A binder for Homer protein homolog 1 faces a mixed chemical problem: it must cover aromatic side chains on the target's strands while accommodating the polar and charged loops around them.

Target sequence: MTKDCAKMGEQPIFTTKAHVFHIDPKTKRSWVPASSQAVNVSFFFDSTRNLYRIISVEGSKAVINSTITPNMTFTKTSQKFGQWSDIRANTVYGLGFASEPELNKLFDLSFKRDFKQK

Starting minibinder, 64 residues: PPPIEMSIEVLERFEELAEAIVNGEATEEQIEELRRLIRRMSKLFRIFIAFMLSDIIEEYRRRQ

Co-folded model of the target and the binder:
């Protein structure tokens, strides 16, 4: 019953599975695992605030809570790994996918989304 | 001994060594250096490497 953002009246546009990593905000020179395994990573539109978010939870801990803005860029570092900078979180998030199509789906539906045409 | 940190410098060195092996240009010293790096990696770092360098790994398998 006690579900995180999925129960707040927002419905995810889609959900995928990925391992989550981020750059250590103190040093900016090392990757740190944010999740211990592949976890659900969900893309949301918050119609109340007119903003998109990527949210991921492992257990009771938010491993990603990133507001996605039109000036952000998803960089595909490899076929199975992609990353984006989040200034508000003071880090770079990285996602490792089991397959290239899963990575491309996240990119196509979240970062290539039509909000650029506004 | 504690696992090696997932620093950008270590990733760059790993990539250099992996490319030398794929190209058939690695010396015995370079191969041993790569083995030492792998032994120092945590499980999560090995998983991270598999994602980050998947293109190099796929190319190596194609050349076998």
């Amino acid at each position: 019953m006690t579900k995180d953002c999925a129960k707040m009246g927002e419905q995810p546009i889609f959900t995928t599975k990925a391992h989550v990593f981020h750059i250590d905000p103190k040093t900016k020179r090392s990757w740190v695992p944010a999740s211990s395994q592949a976890v659900n990573v969900s893309f949301f539109f918050d119609s109340t605030r007119n903003l998109y978010r990527i949210i991921s939870v492992e257990g009771s801990k938010a491993v990603i809570n990133s507001t996605i803005t039109p000036n952000m860029t998803f960089t595909k570092t490899s076929q199975k790994f992609g990353q984006w900078s989040d200034i508000r979180a003071n880090t770079v998030y990285g996602l490792g996918f089991a397959s290239e199509p899963e990575l491309n789906k996240l990119f196509d539906l979240s970062f290539k989304r039509d909000f650029k045409q506004k | 001994p504690p696992p090696i940190e997932m620093s950008i410098e270590v990733l760059e060195r790993f990539e250099e060594l992996a490319e030398a092996i794929v190209n058939g240009e690695a010396t015995e010293e370079q191969i041993e250096e790569l083995r030492r790096l792998i032994r120092r990696m945590s499980k999560l770092f090995r998983i991270f490497i598999a994602f980050m360098l998947s293109d190099i790994i796929e190319e190596y398998r194609r050349r076998q």

All structures and effects on binding here are computed rather than measured, and reflect how a prediction model judges the interface.

Initially, the binder's third helix lays F48 and F51 against the target's aromatic residues, while its N-terminal loop and first helix run along target residues R29 to P33. Each round mutates the baseline, the best design so far.

Round 1 tests I8W, in the first helix, and the prediction classes it as affinity-reducing. Tryptophan keeps isoleucine's backbone hydrogen bond and packing with target R29, and also reaches I23 and W31. The added contacts bring no net benefit and do not explain the decline.

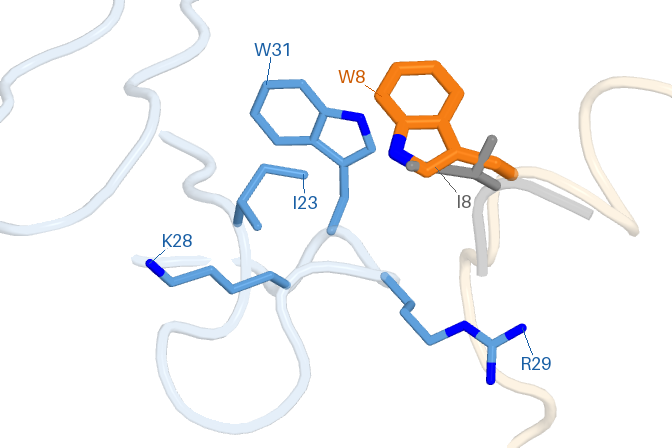
I8W beside target I23, R29 and W31, with the old side chain gray, the new one orange and target residues blue. These views use one predicted model apiece and draw its polar contacts as dashes; the discussion ignores those that don't recur across predictions.

Carrying F48N in round 2, the binder is predicted to bind far more weakly than the baseline. Phenylalanine rests against target F21, W31 and F81; with asparagine, the binder cannot be placed reliably. A small polar amide probably cannot cover those rings.

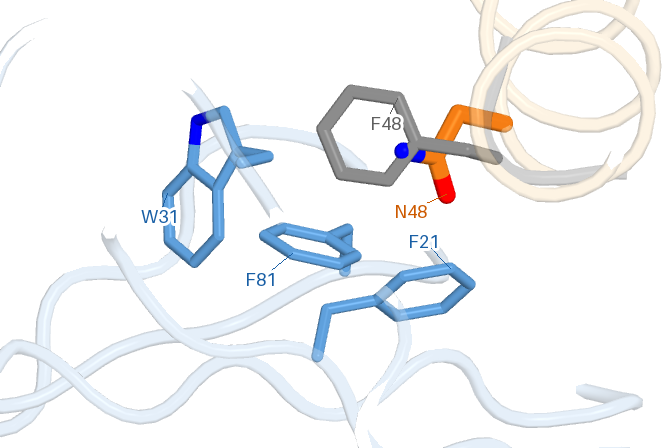
F48N, superimposed on the earlier pose, with target F21, W31 and F81.

In round 3, I'd call F48K a heavy loser for predicted binding. The aromatic packing gives way to an uncertain pose. Lysine is longer than asparagine, but it offers no flat face, and its charge is likely costly to bury.

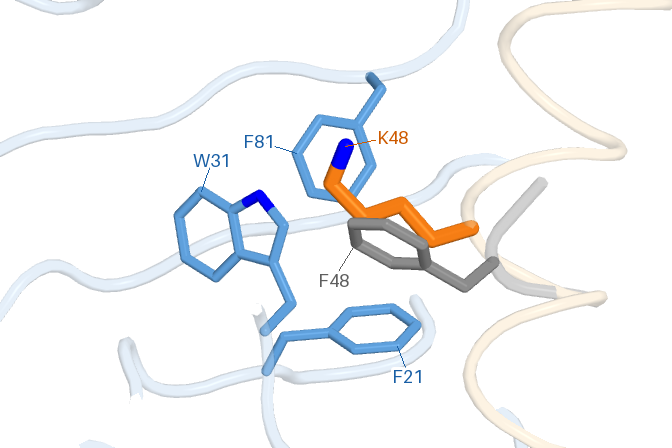
F48K with target F21, W31 and F81.

Round 4 introduces L11H, in the first helix, which is computed to reduce affinity sharply. Leucine only grazes target W31, and histidine makes no lasting target contact. Binder M52 also loses its packing against W31, suggesting that leucine acts indirectly, by supporting nearby interface residues.

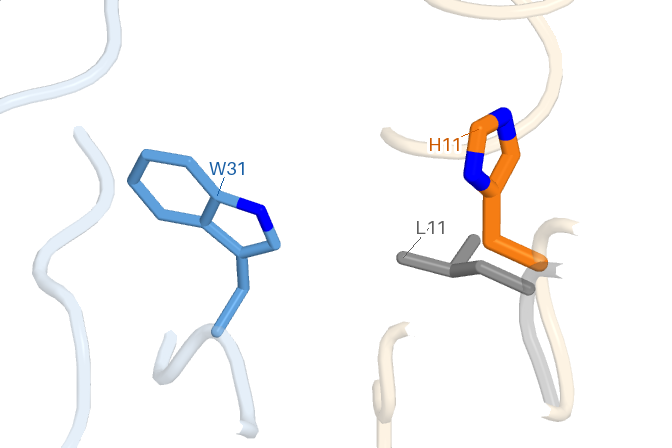
L11H near target W31.

With E5Q, F48Y and S54T together in round 5, the modelled interaction is much weaker than the baseline's. Binder E5 and S54 originally hydrogen-bond to target S30 and S78, respectively, but the variant has no dependable placement. Tyrosine's hydroxyl may suit the aromatic cluster poorly, though its effect is not isolated.

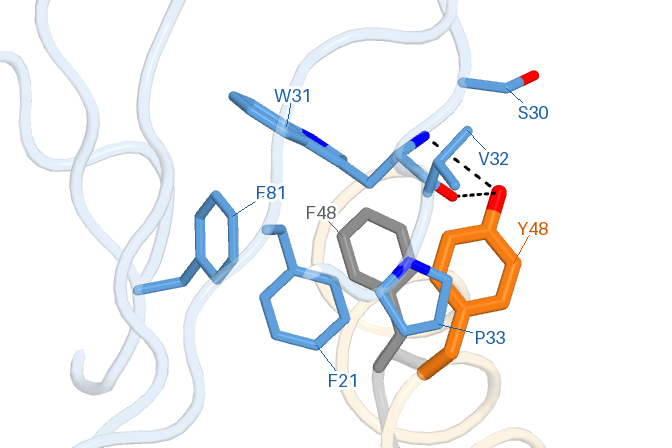
F48Y among target F21, W31, P33 and F81.

F48E, in round 6, loses badly in predicted binding. Again the complex is poorly defined, presumably because a carboxylate prefers water to the rings that phenylalanine covers. Neutral, positive and negative replacements all fare poorly, pointing to the lost nonpolar ring as the common cause.

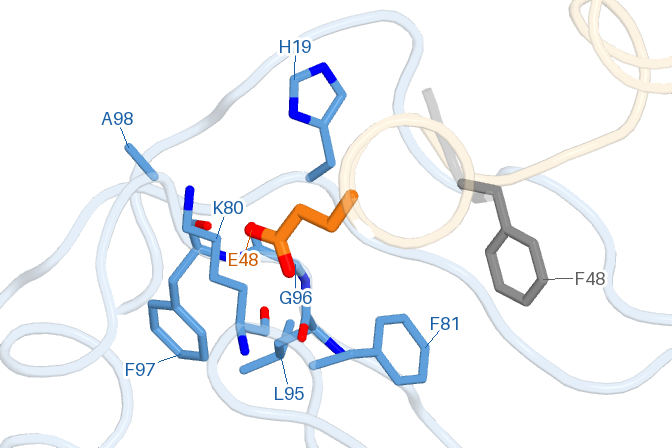
F48E, superimposed on the earlier pose, with target H19, F81 and F97.

Round 7 makes M52Q, in the third helix, and the prediction classes it as affinity-enhancing. Methionine lies against target W31, T77 and F81. Glutamine gives up W31, keeps F81 and hydrogen-bonds to T77. Its similar length and polar tip seem suited to the rim of the aromatic patch. M52Q joins the baseline.

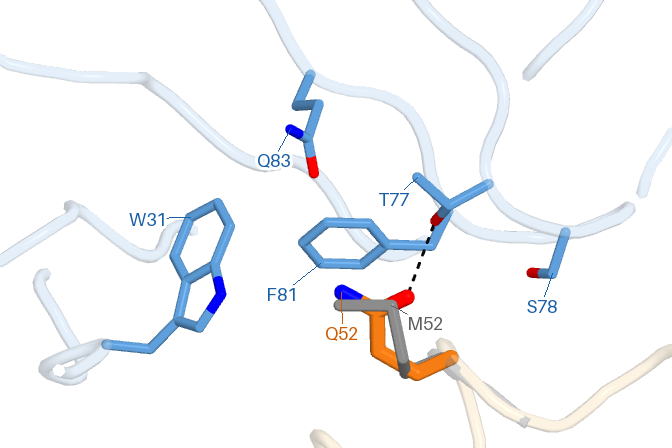
M52Q with target W31, T77 and F81.

Carrying M6I, I8L and F51H in round 8, the binder is expected to interact far more weakly than the baseline. Beforehand, binder M6 and I8 form backbone hydrogen bonds with target W31 and R29, and F51 nestles among target H19, F21, F81, G96 and F97. Afterward, no trustworthy pose emerges, and the blame cannot be apportioned.

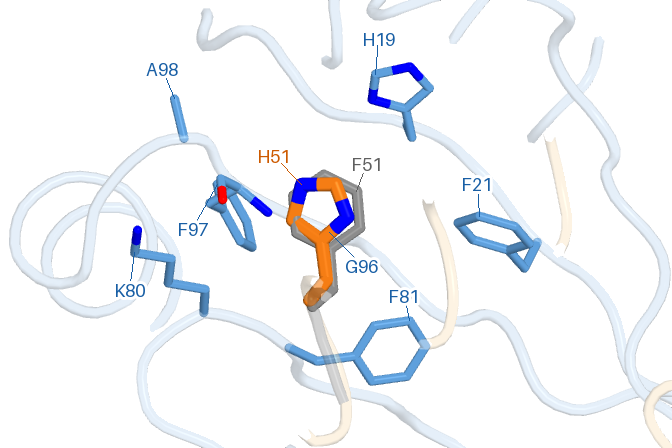
F51H with target H19, F21, F81 and F97.

Round 9 takes M6I alone, which I'd call a loser for predicted binding. This loop residue keeps its backbone hydrogen bond to target W31 but stops packing against F21, W31 and P33. The branched side chain may lack the reach needed in this baseline.

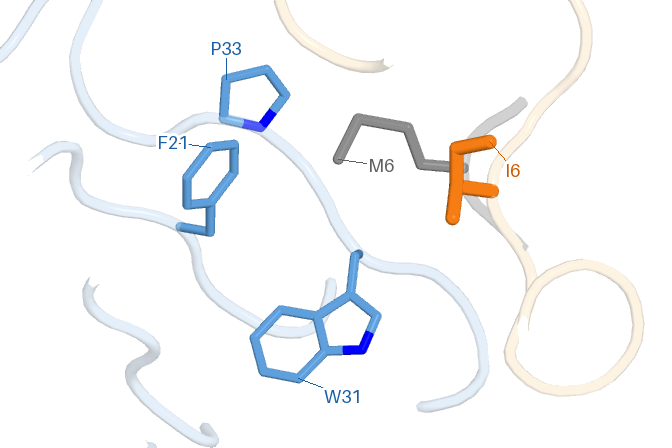
M6I with target F21, W31 and P33.

Round 10 combines I8L, F45M and S54A, a set computed to enhance affinity. In the third helix, M45 settles against target W31, V32 and P33, where F45 had no consistent contact. Binder A54 loses serine's hydrogen bond to target S78 but stays against K80, and binder L8 merely brushes target R29.

Elsewhere, binder D55 gains a hydrogen bond to target Q79, while binder M6 leaves target F21 and P33. Flexible M45 may be taking over part of that surface, but no single mutation can claim the gain. All three enter the baseline.

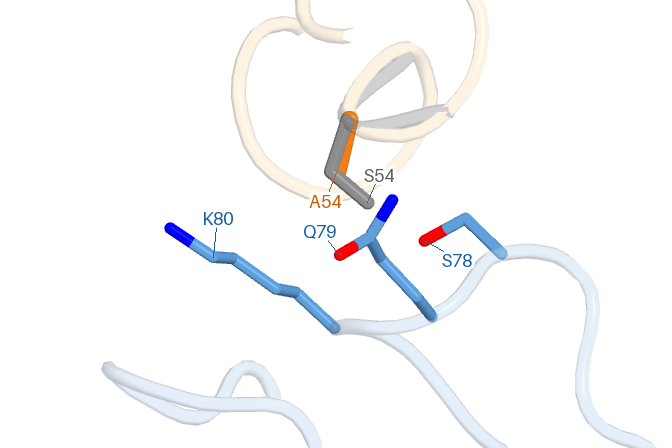
S54A beside target S78, Q79 and K80.

With I4N in round 11, the predicted interaction is stronger than the baseline's. In the binder's loop, isoleucine has no stable target partner, whereas asparagine rests on target P33. A polar residue may suit this peripheral spot better. The contacts explain little more: binder M6 and M45 lose packing with target W31 and V32, respectively, and binder E5 approaches the like charge of target D24. I4N is carried forward.

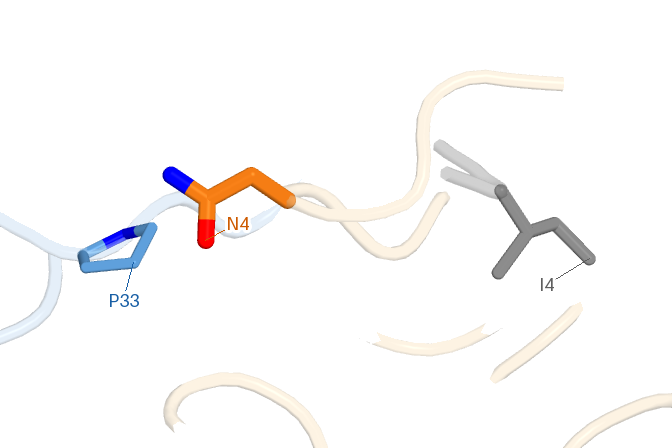
I4N near target P33, with the old binder superimposed on the new pose.

Round 12 isolates F51H, a heavy loser for modelled binding. Histidine retains most of phenylalanine's contacts and adds a hydrogen bond to the backbone of target F97, but loses target F21. The binder's loop contacts also shift, with N4 moving from target P33 to S30. The new bond apparently cannot repay the cost of burying a smaller, more polar ring.

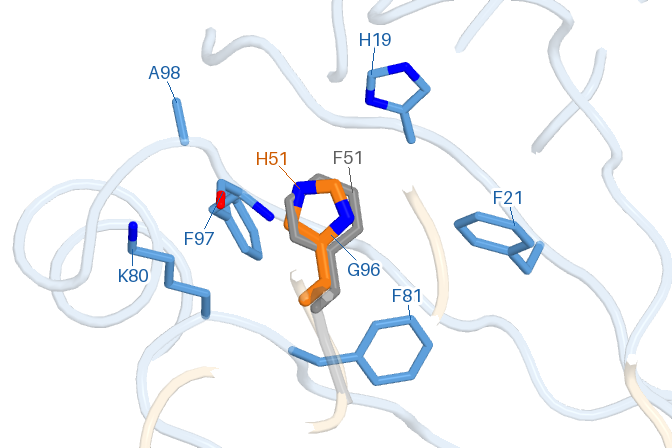
F51H among target H19, F21, F81, G96 and F97.

Round 13 tests S7T, in the loop, and the prediction classes it as affinity-neutral. Both small hydroxyl-bearing residues just skim target R29 and S30, so the extra methyl group seems immaterial. The baseline keeps serine.

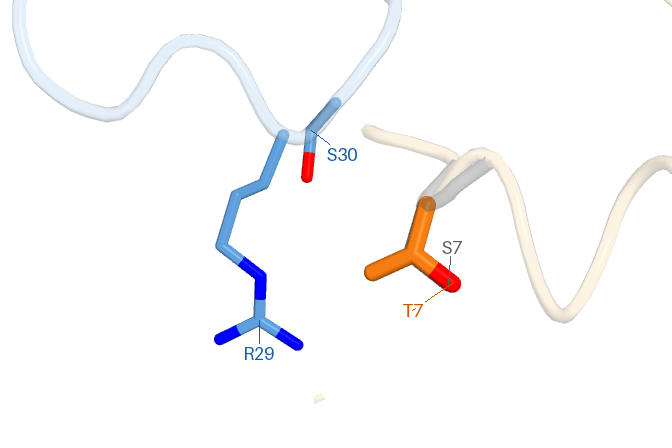
S7T beside target R29 and S30.

Carrying E5A in round 14, the binder roughly matches the baseline in predicted affinity. Glutamate hydrogen-bonds to and packs against target S30 but sits near target D24; alanine lightly touches S30, W31 and V32. Relief from repulsion may offset the lost bond. E5 stays.

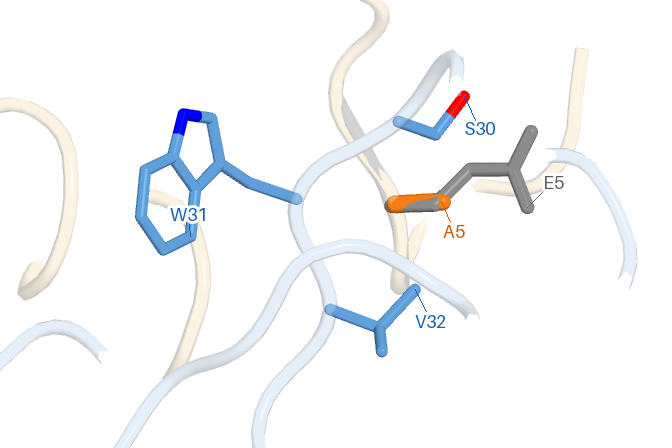
E5A with target S30, W31 and V32.

In round 15, I'd call S7D a severe loser for expected binding. Serine's slight contact with target R29 and S30 gives way to an unreliable pose. The contacts do not explain so large an effect, but a nearby arginine evidently does not guarantee a welcome for an acid.

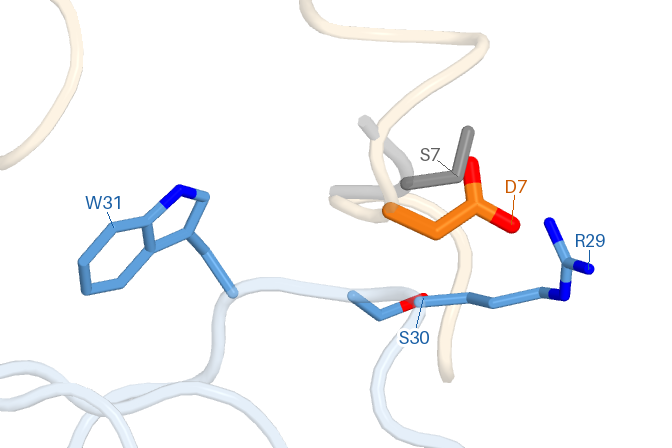
S7D, superimposed on the earlier pose, with target R29, S30 and W31.

Round 16 makes M6V, computed to be affinity-neutral. The backbone hydrogen bond to target W31 persists, and binder M45 gains contact with target F21 and V32. Unlike in round 9, M6 has no packing left to lose, which may be why a branched residue is now tolerated. The baseline is unchanged.

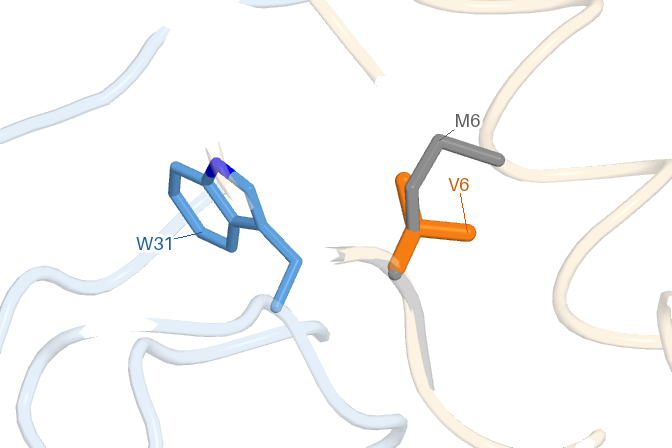
M6V beside target W31.

With E5D, S7D and F51Y in round 17, the predicted interaction is far weaker than the baseline's. The pose is too uncertain to show what becomes of the loop's bond to target S30 or the aromatic packing at binder position 51. S7D alone could account for the drop, so the other mutations cannot be judged.

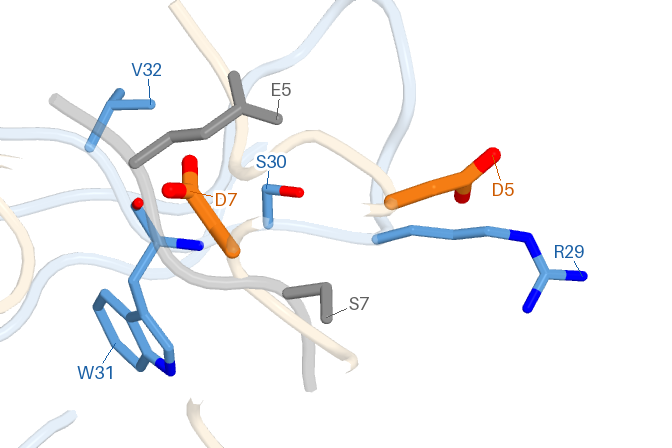
E5D and S7D, superimposed on the earlier pose, with target R29, S30, W31 and V32.

Q52W, in round 18, loses heavily in computed binding. Glutamine hydrogen-bonds to target T77 and lies against F81, whereas tryptophan leaves the binder without a convincing position. Since methionine and glutamine both fit here, the rigid indole is probably too bulky.

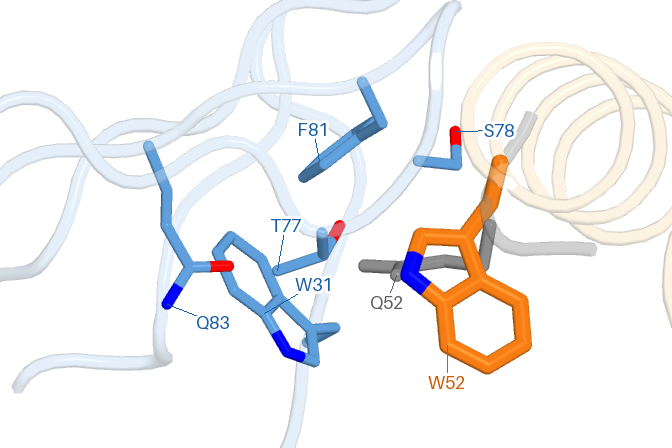
Q52W, superimposed on the earlier pose, with target W31, T77 and F81.

Round 19 introduces N4K, which the prediction classes as affinity-reducing. Asparagine's packing against target P33 becomes a glancing contact with W31, V32 and P33, and binder M45 loses target W31. With both lysine and isoleucine trailing asparagine, this position appears to prefer a compact polar residue.

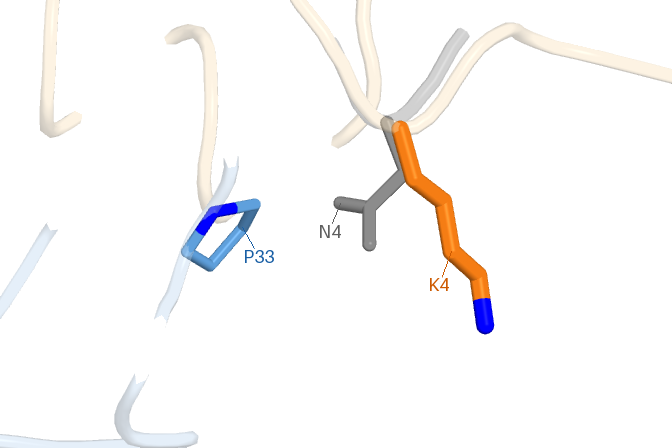
N4K near target P33.

The best design carries I4N, I8L, F45M, M52Q and S54A. Its interface is confidently modelled, and it is predicted to bind far better than the starting design.

Final sequence: PPPNEMSLEVLERFEELAEAIVNGEATEEQIEELRRLIRRMSKLMRIFIAFQLADIIEEYRRRQ

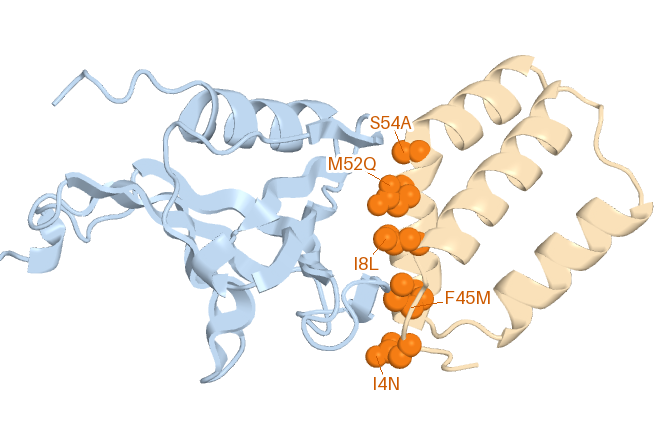
The final complex, with the target pale blue, the binder pale orange and side chains that differ from the start as orange spheres.

The predictions favor a binder anchored by phenylalanines at positions 48 and 51, covering target H19, F21, W31, F81 and F97. At the rim, they favor a slender polar side chain at binder position 52 that can hydrogen-bond to target T77. The preferred helix also sets M45 against target W31 and P33, A54 against K80, and D55 beside Q79, although M45 and A54 are supported only as a set with L8.

Along target R29 to P33, the favored binder makes backbone hydrogen bonds through positions 6 and 8 and a salt bridge from E9 to target R29. It has asparagine at 4, serine or threonine at 7 and leucine at 11, while position 5 accepts glutamate or alanine. The predictions argue against polar or charged replacements for the phenylalanine anchors, tryptophan at 8 or 52, aspartate at 7, histidine at 11 and lysine at 4.